Scientist: The target is translation elongation factor-like protein from Velamenicoccus archaeovorus: MAEKEIGVISHYFGKVSVGIIALNDTLKAGETIHIKGAHDDFMQKVESMQIEHADVKEAKKGDAVGIKVAHPVHEHDKVYKIIA

The starting antibody Fv, numbered sequentially along each chain, is: VH: DVQLQESGPSLVKPSQTLSLTCSVTGDSVSNSRSSWIRKFPGNRLEYMGYVSVIGDLYYNPSLKSRISITRDTSKNQYYLDLNSVTTEDTATYYCANNFLEYWGQGTLVTVSA VL: DIVLTQSPATLSVTPGNSVSLSCRASQSVYNLLHWYQQKSHESPRLLIKYATVLESGIPSRFSGSGSGTDFTLSINSVETEDFGMYFCQQDFLDPWTFGGGTKLEIK

Folding the sequences together gives this model.
């Protein structure tokens, strides 16, 4: 099982459980991500993604995407994509 | 709310192709991963495969030479074809969305001479 | 393939009592483990996702715990509508696999 770093958590909206990822690589809906930081270490599927409140199915390097997160996250947490 | 419904034959003869349809309401088939799962007699569940939101396919290696999953967004349906069936393919077949949050009612398919 | 082993195979309980159902994975699936309920003549229903996250609309008497290889579904104060089959499922590695199930029945 391989992982590829694709970005970092840039912000967390706790009231709605949304984490913002500043992407350094591509991300598609349905992929598995691993969020890791000083206090966070978990995996989840990406159910949906939003850019500026609009649903998107794919995102690219340089995008800031919002995703619903299964657990609280913190700024500077690294985000990895699982490569099969 | 998303709803899924399986349809197709309840009896298929050995060596034939099993073909099932999943009809989806409440959302577009293109907005979520479209999956097929089956439950054998004795309560064993097997994940068969999917077509992703962007059209990528995944097939369980145990079925890879026999399985085909397709979709038709204009009808809001997706399909299972399982070739060269045997009595071991007798099972209840389910369609399910995305990460298996919503499942169809299931349809029993018996493979018998 | 990742094998999910559920125990016990059958669990008899008097309504009002609490139970715990076990799921053990043959290798780590991290928190990518989900729990389903299937009652007689019904389709599976998602209860818990990501080991611990209660699905919307599921009663709070259901809870999940564990990570890695050992997982538990707990039902606090079992109600009569809770009887049926329970399955765990992992989606960490392809192929996605299910456990063999635990039957929860009235004592």
């Amino acid at each position: 099982m391989a992982e590829k770093e694709i970005g970092v958590i840039s912000h967390y909206f706790g009231k709605v459980s949304v984490g913002i990822i500043a992407l350094n690589d591509t991300l598609k809906a349905g992929e598995t991500i691993h969020i890791k930081g000083a206090h966070d270490d978990f995996m989840q599927k990406v159910e949906s993604m939003q850019i500026e409140h609009a649903d998107v199915k794919e995102a690219k390097k340089g995008d800031a995407v919002g995703i619903k997160v299964a657990h609280p996250v913190h700024e500077h947490d690294k985000v990895y994509k699982i490569i099969a | 709310d998303v709803q899924l419904q399986e349809s197709g034959p309840s009896l298929v003869k050995p060596s034939q192709t099993l073909s099932l349809t999943c009809s989806v309401t409440g959302d577009s088939v293109s907005n979520s991963r479209s999956s097929w799962i089956r439950k054998f007699p004795g309560n064993r569940l097997e994940y068969m495969g999917y077509v992703s939101v962007i059209g990528d396919l995944y097939y369980n290696p145990s079925l890879k030479s026999r399985i085909s999953i397709t979709r038709d967004t204009s009808k809001n349906q997706y399909y299972l074809d399982l070739n060269s069936v045997t009595t071991e393919d007798t099972a209840t077949y389910y369609c399910a969305n995305n990460f298996l949050e919503y499942w169809g009612q299931g349809t029993l398919v018996t493979v018998s001479a | 393939d990742i094998v999910l082993t559920q125990s016990p195979a059958t669990l008899s309980v008097t309504p009002g009592n609490s139970v715990s159902l076990s799921c053990r994975a043959s290798q780590s699936v991290y928190n990518l483990l989900h729990w389903y309920q299937q009652k007689s003549h019904e389709s599976p229903r998602l209860l818990i996702k990501y080991a611990t996250v209660l699905e919307s609309g599921i009663p709070s008497r259901f809870s999940g715990s564990g990570s890695g290889t050992d997982f538990t579904l707990s039902i606090n104060s079992v109600e009569t509508e809770d009887f049926g089959m329970y399955f765990c499922q992992q989606d960490f590695l392809d192929p996605w696999t299910f456990g063999g199930g635990t039957k929860l029945e009235i004592k």

Colleague: All structures and effects here are computed predictions and may not reflect real binding.

Scientist: Take H:p.Ile54Val/L:p.Tyr30Phe/L:p.Tyr50Gln. H:Ile54 rests on target Lys28 and Glu58, and L:Tyr30 on Met43. L:Tyr50 lies against Gln44 and Ala70 and hydrogen-bonds to the Lys45 backbone. How do you rate it?

Colleague: Very harmful, by prediction, with no reliable binding pose. Losing the L:Tyr50 ring may matter, but the substitutions can't be separated. The starting sequence remains the template, our best design so far.

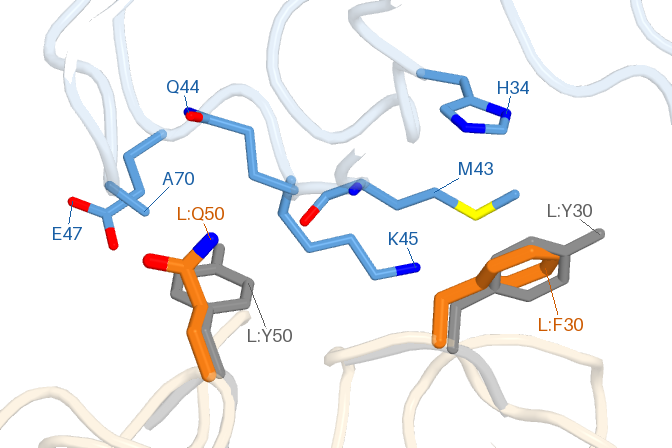
L:p.Tyr50Gln and L:p.Tyr30Phe on the earlier pose near target Met43, Gln44, Lys45 and Ala70, with old side chains gray, new ones orange and the target blue. Dashes in these pictures mark polar contacts in a single prediction; only those that persist from model to model count as bonds in the text.

Scientist: Suppose the template acquires H:p.Asn31Leu/L:p.Tyr30His/L:p.Asn31Gln. H:Asn31 grazes target Lys57. Both light-chain residues contact Met43, with L:Asn31 hydrogen-bonding to its backbone. Which way would binding move?

Colleague: Sharply downward, the prediction says, and the placement becomes uncertain. Glutamine keeps the amide, but its extra length may misplace that bond.

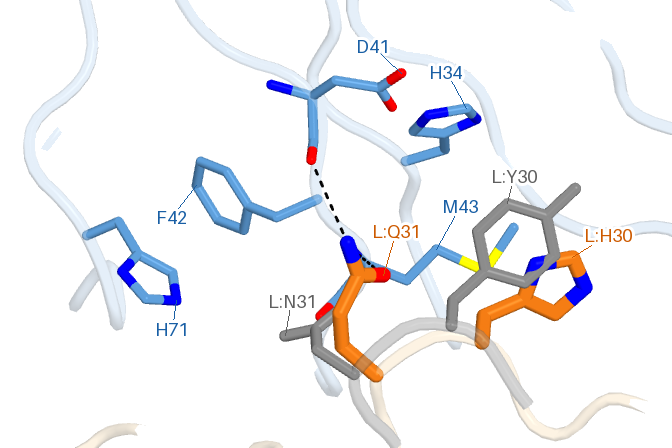
L:p.Asn31Gln and L:p.Tyr30His near target Phe42, Met43 and His71.

Scientist: Consider H:p.Ser30Leu/H:p.Arg33Ile/L:p.Asn31Phe. The H:Ser30 backbone bonds to target Lys57, H:Arg33 to the Gly30 backbone, and L:Asn31 to the Met43 backbone. Does this raise, lower or preserve binding?

Colleague: It lowers predicted binding greatly, leaving no convincing complex. None of the new side chains can hydrogen-bond, which is a plausible cost, though no single one can be blamed.

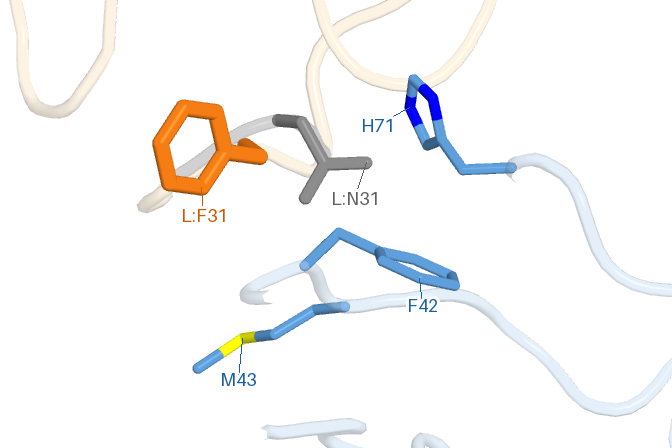
L:p.Asn31Phe near target Phe42, Met43 and His71.

Scientist: Rate H:p.Glu101Gly/L:p.Tyr50His/L:p.Leu93Phe. H:Glu101 sits near the like-charged target Glu47, L:Tyr50 covers Gln44 and Ala70, and L:Leu93 touches Met1.

Colleague: It is predicted to be very harmful, with no dependable pose. Any relief of charge repulsion is apparently outweighed, perhaps because histidine lacks tyrosine's reach to the target's Lys45 backbone.

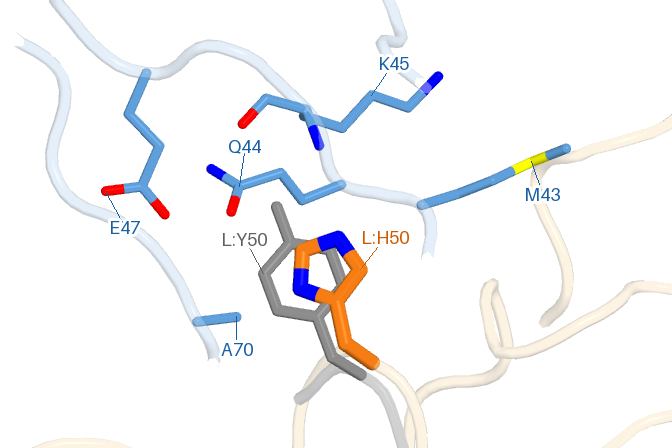
L:p.Tyr50His on the earlier pose near target Gln44, Lys45 and Ala70.

Scientist: H:Asn98, in CDR-H3, only brushes target Glu47. Where would binding go with H:p.Asn98Arg alone?

Colleague: Far downward in the prediction, which can't settle on a pose. An opposite charge looks attractive, but arginine may be too long here or may disturb the loop carrying H:Phe99.

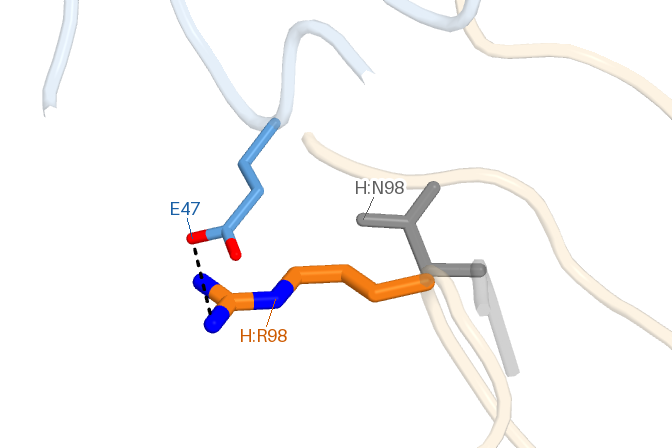
H:p.Asn98Arg near target Glu47.

Scientist: Consider L:p.Leu93Val, in CDR-L3, where the leucine leans on target Met1. Is binding raised, lowered or preserved?

Colleague: Lowered, by prediction. Valine hardly reaches Met1, so the shorter side chain probably gives up useful hydrophobic contact. H:Arg33 is also no longer close to the like-charged target Lys45, but that doesn't rescue the design.

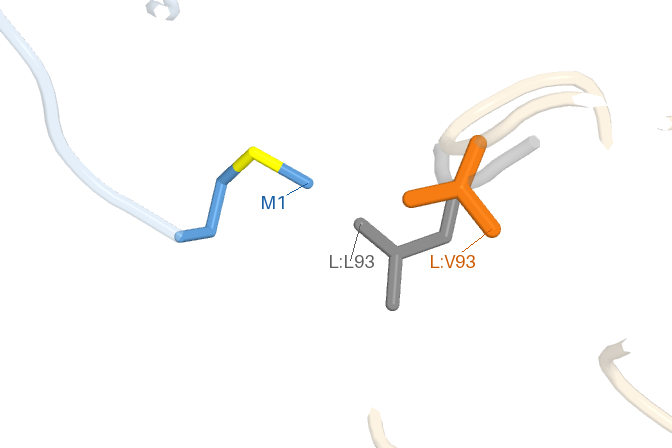
L:p.Leu93Val near target Met1.

Scientist: How do you rate H:p.Phe99Asp/L:p.Tyr50Trp/L:p.Leu93Ile? H:Phe99 lies across target Gly30, Lys45, Val46 and Glu47. L:Tyr50 meets Gln44, Lys45 and Ala70, and L:Leu93 meets Met1.

Colleague: Strongly harmful, as modelled, with no trustworthy arrangement. Aspartate would replace a broad ring with a negative charge near Glu47, and tryptophan lacks tyrosine's hydroxyl. Either could contribute.

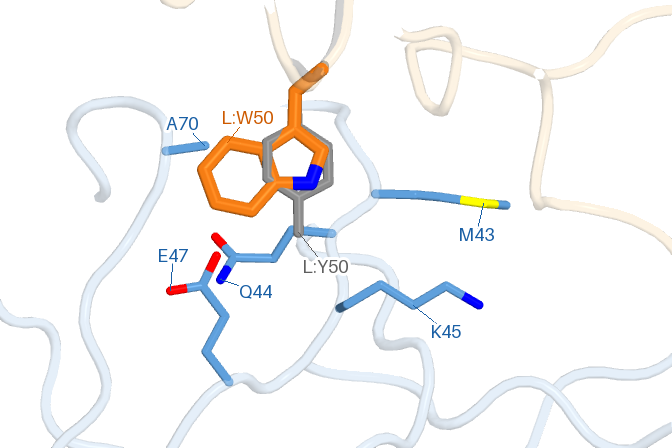
L:p.Tyr50Trp on the earlier pose near target Gln44, Lys45 and Ala70.

Scientist: If the template acquires just H:p.Phe99Arg, at that same patch of target Gly30 and Lys45 through Glu47, which way does binding move?

Colleague: Steeply downward, the model predicts, and the pose is unresolved. Arginine could pair with Glu47 but would also approach Lys45. I infer that this patch suits a flat, nonpolar ring better than a charge.

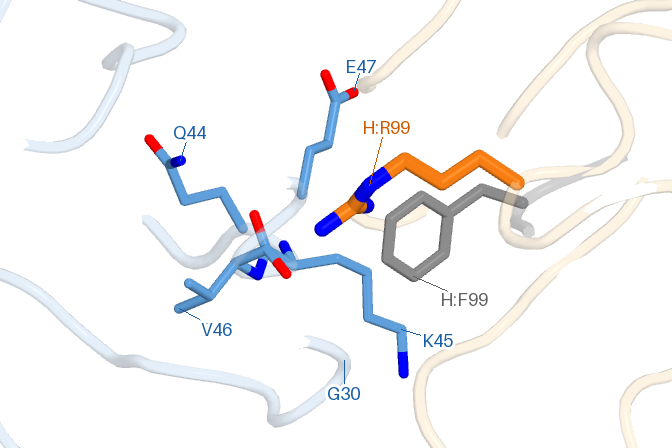
H:p.Phe99Arg on the earlier pose near target Gly30, Lys45, Val46 and Glu47.

Scientist: Consider H:p.Asn98Tyr/H:p.Glu101His/L:p.Tyr30Val. Both heavy-chain residues are near target Glu47, and L:Tyr30 rests on Met43. What happens to binding?

Colleague: Predicted binding falls a long way, and no clear docking emerges. Bulk at H:98 or loss of the ring at L:30 could be responsible, but this design can't distinguish them.

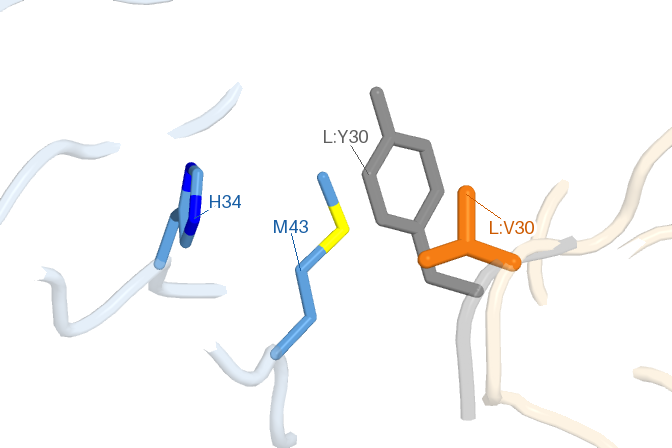
L:p.Tyr30Val near target His34 and Met43.

Scientist: Rate L:p.Asn31Ile by itself. The asparagine sits against target Met43 and bonds to its backbone.

Colleague: Very harmful, by prediction, with no credible pose. Isoleucine might suit a methionine neighbour, but it can't make that hydrogen bond. Together with the glutamine and phenylalanine designs, this suggests a need for a short polar side chain.

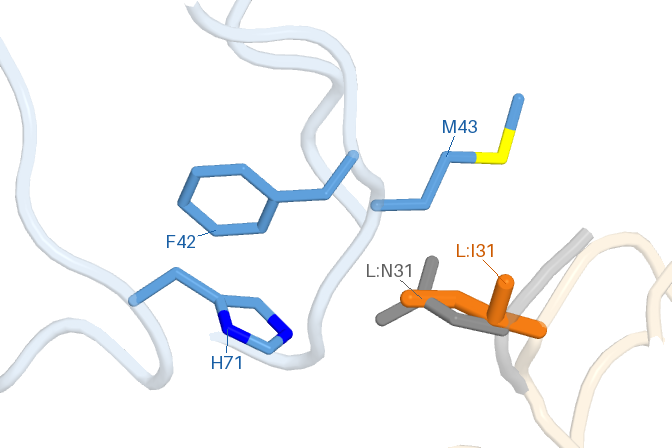
L:p.Asn31Ile near target Phe42, Met43 and His71.

Scientist: L:Asp94, in CDR-L3, has no consistent contact with the target. Which direction would binding take with L:p.Asp94Asn?

Colleague: Upward, in the prediction, so this design becomes the template. The asparagine makes no lasting contact either. Elsewhere, H:Val53 gains target Lys57, L:Asn31 gains Phe42, and H:Arg33 no longer sits close to Lys45. Removing the charge may adjust the loop or the docking, but any such effect is indirect.

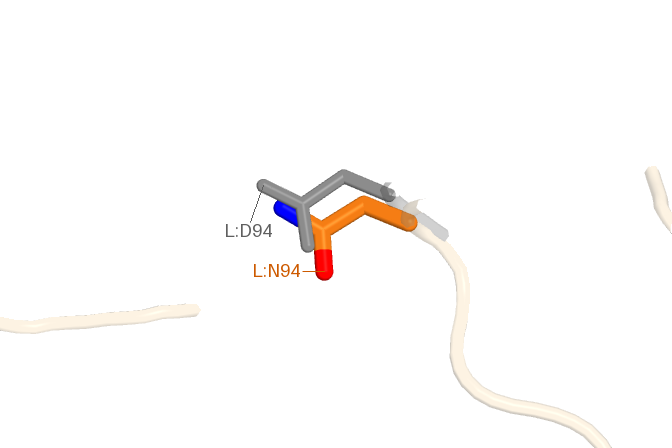
L:p.Asp94Asn, with no target residue close enough to be drawn.

Scientist: Consider L:p.Tyr30Phe on that template, where the tyrosine lies against target Met43. Does it raise, lower or preserve binding?

Colleague: It roughly preserves predicted binding. Phenylalanine still covers Met43, while L:Leu93 picks up target Met1 and L:Asn31 loses Phe42. The ring seems to matter more than the hydroxyl. With no clear gain, the template keeps tyrosine.

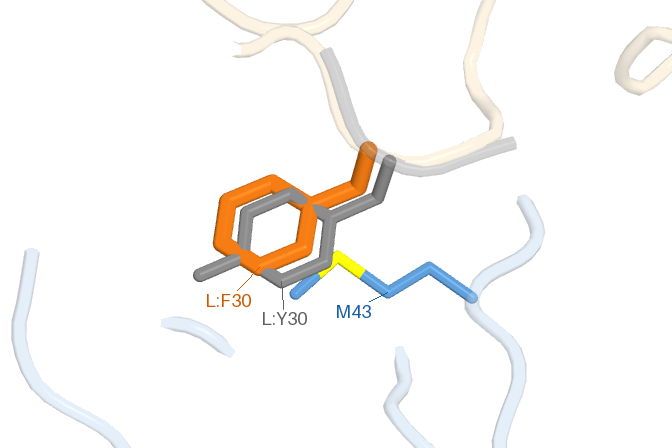
L:p.Tyr30Phe near target Met43.

Scientist: Rate H:p.Arg33Gln/H:p.Ile54Val/H:p.Glu101Arg. In the current template, H:Arg33 just skims target Gly30, H:Ile54 contacts Lys28 and Lys57, and H:Glu101 has no stable partner.

Colleague: Strongly beneficial, by prediction, and all three substitutions join L:Asn94 in the template. H:Arg101 forms a salt bridge with target Glu47, H:Val54 rests on Lys57 and Glu58, and H:Gln33 makes no regular contact. H:Asp56 also gains a salt bridge with Lys28, H:Phe99 gains Gly30, and L:Leu93 gains Met1. Better charge pairing is a likely reason, though this design doesn't apportion the credit.

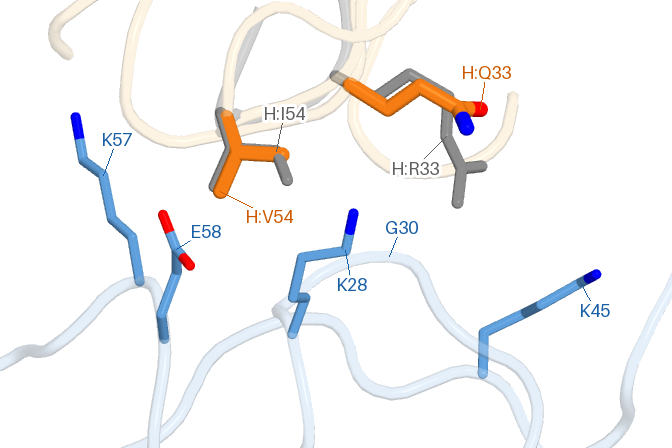
H:p.Ile54Val and H:p.Arg33Gln near target Lys28, Gly30, Lys45, Lys57 and Glu58.

Scientist: Suppose this template acquires L:p.Tyr30Trp, replacing the ring on target Met43. Where does binding go?

Colleague: Far downward, as computed. Tryptophan makes no sustained contact. Across the interface, H:Val53 loses target Ala29, H:Val54 loses Lys57, and the bridge from H:Asp56 to Lys28 disappears. The larger ring may shift the whole binder.

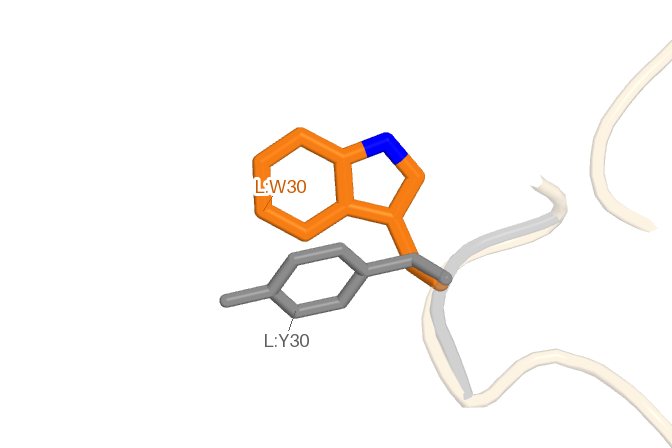
L:p.Tyr30Trp with the old binder laid onto the new pose and no target residue close enough to be drawn.

Scientist: Consider H:p.Asn31Ser/H:p.Asn98Arg/L:p.Tyr30Phe. H:Asn31 lightly touches target Glu47 and Lys57, H:Asn98 grazes Glu47, and L:Tyr30 contacts Met43. What does that do to binding?

Colleague: It lowers predicted binding severely, and the pose can't be trusted. H:Arg98 is my main suspect, since on earlier templates it was damaging alone while L:Phe30 was tolerated. The serine's part is unknown.

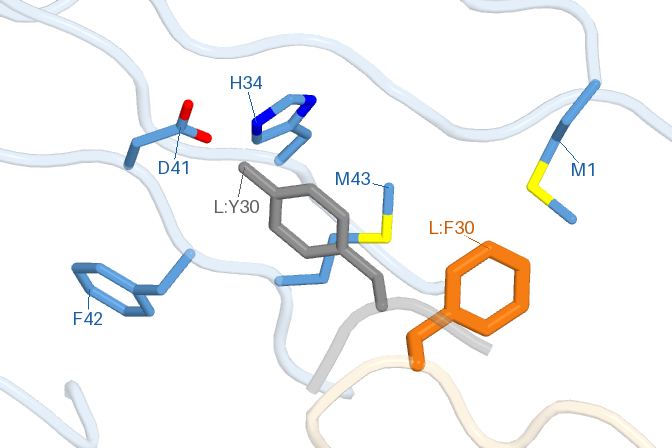
L:p.Tyr30Phe near target His34, Phe42 and Met43.

Scientist: How do you rate H:p.Phe99Leu/L:p.Tyr30Phe/L:p.Leu93Phe? H:Phe99 spans target Gly30, Lys45 and Glu47, L:Tyr30 meets Met43, and L:Leu93 meets Met1.

Colleague: Very harmful, the prediction says, although most contacts survive. H:Leu99 keeps Lys45 and Glu47 but misses Gly30. Both new phenylalanines keep their methionine partners, and L:Asn31 loses Phe42. Reduced coverage at H:99 may contribute, but the contacts don't fully explain so large a drop.

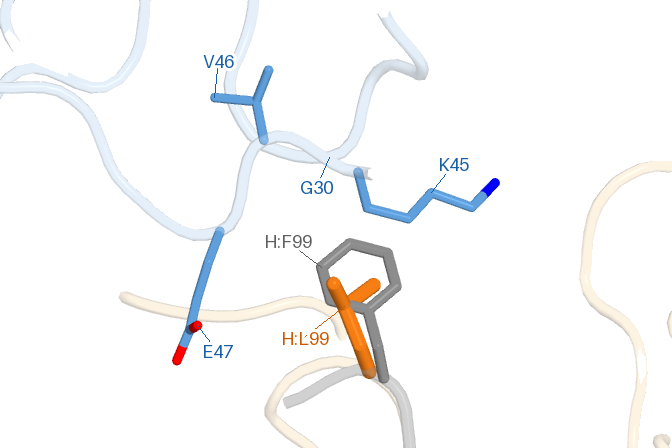
H:p.Phe99Leu near target Gly30, Lys45, Val46 and Glu47.

Scientist: H:Val54, in CDR-H2, sits on target Lys57 and Glu58. Which way would binding move with the reversion H:p.Val54Ile?

Colleague: Downward, by prediction. Isoleucine contacts Lys28 instead, and the salt bridge between H:Asp56 and that lysine is lost. The extra carbon may get in the way of the pairing. This isolates a benefit of valine in the present template, which keeps it.

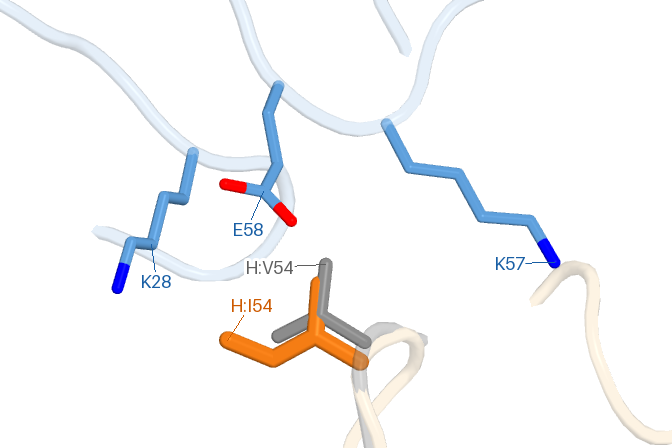
H:p.Val54Ile near target Lys28, Lys57 and Glu58.

Scientist: Which design comes out best overall?

Colleague: The one carrying H:p.Arg33Gln/H:p.Ile54Val/H:p.Glu101Arg/L:p.Asp94Asn. It is predicted to bind far better than the start, with a confidently modelled interface.

Its sequence is: VH: DVQLQESGPSLVKPSQTLSLTCSVTGDSVSNSQSSWIRKFPGNRLEYMGYVSVVGDLYYNPSLKSRISITRDTSKNQYYLDLNSVTTEDTATYYCANNFLRYWGQGTLVTVSA VL: DIVLTQSPATLSVTPGNSVSLSCRASQSVYNLLHWYQQKSHESPRLLIKYATVLESGIPSRFSGSGSGTDFTLSINSVETEDFGMYFCQQDFLNPWTFGGGTKLEIK

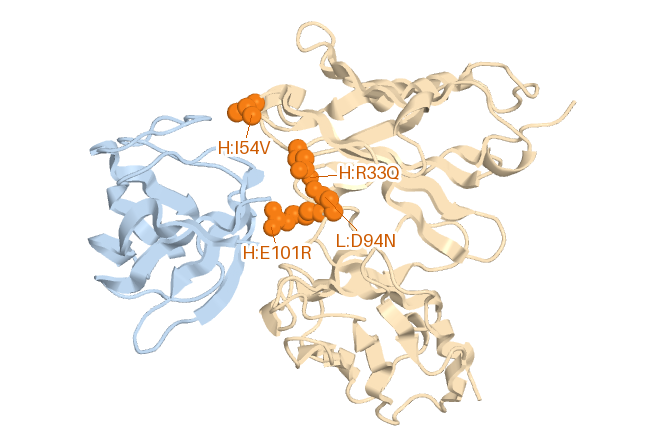
The whole final complex, with the target pale blue, the binder pale orange and side chains that differ from the start as orange spheres.

Scientist: So what does this target want from a binder?

Colleague: Along the target's strand from Phe42 to Lys45, the predictions favor rings and backbone hydrogen bonds. L:30 takes tyrosine or phenylalanine against Met43, and L:31 a short amide bonding to that residue's backbone. L:Tyr50 and L:Asp91 bond to Lys45, though the tyrosine was only replaced in combinations and the aspartate never. L:Leu32 and L:Phe92 add contact with Met43, and L:Leu93 reaches Met1.

On the heavy chain, they favor phenylalanine at H:99 across target Gly30, Lys45 and Glu47, with complementary charges nearby: H:Arg101 for Glu47 and H:Asp56 for Lys28. A compact valine at H:54 seems to leave room for the latter pair, while H:Ser30 and H:Val53 hold Lys57. Away from direct contact, neutral asparagine is preferred to aspartate at L:94.

They disfavor arginine at H:98 or H:99, tryptophan at L:30, isoleucine at L:31 and valine at L:93. An opposite charge or a larger hydrophobic group appears useful only where it fits without disturbing the contacts already in place.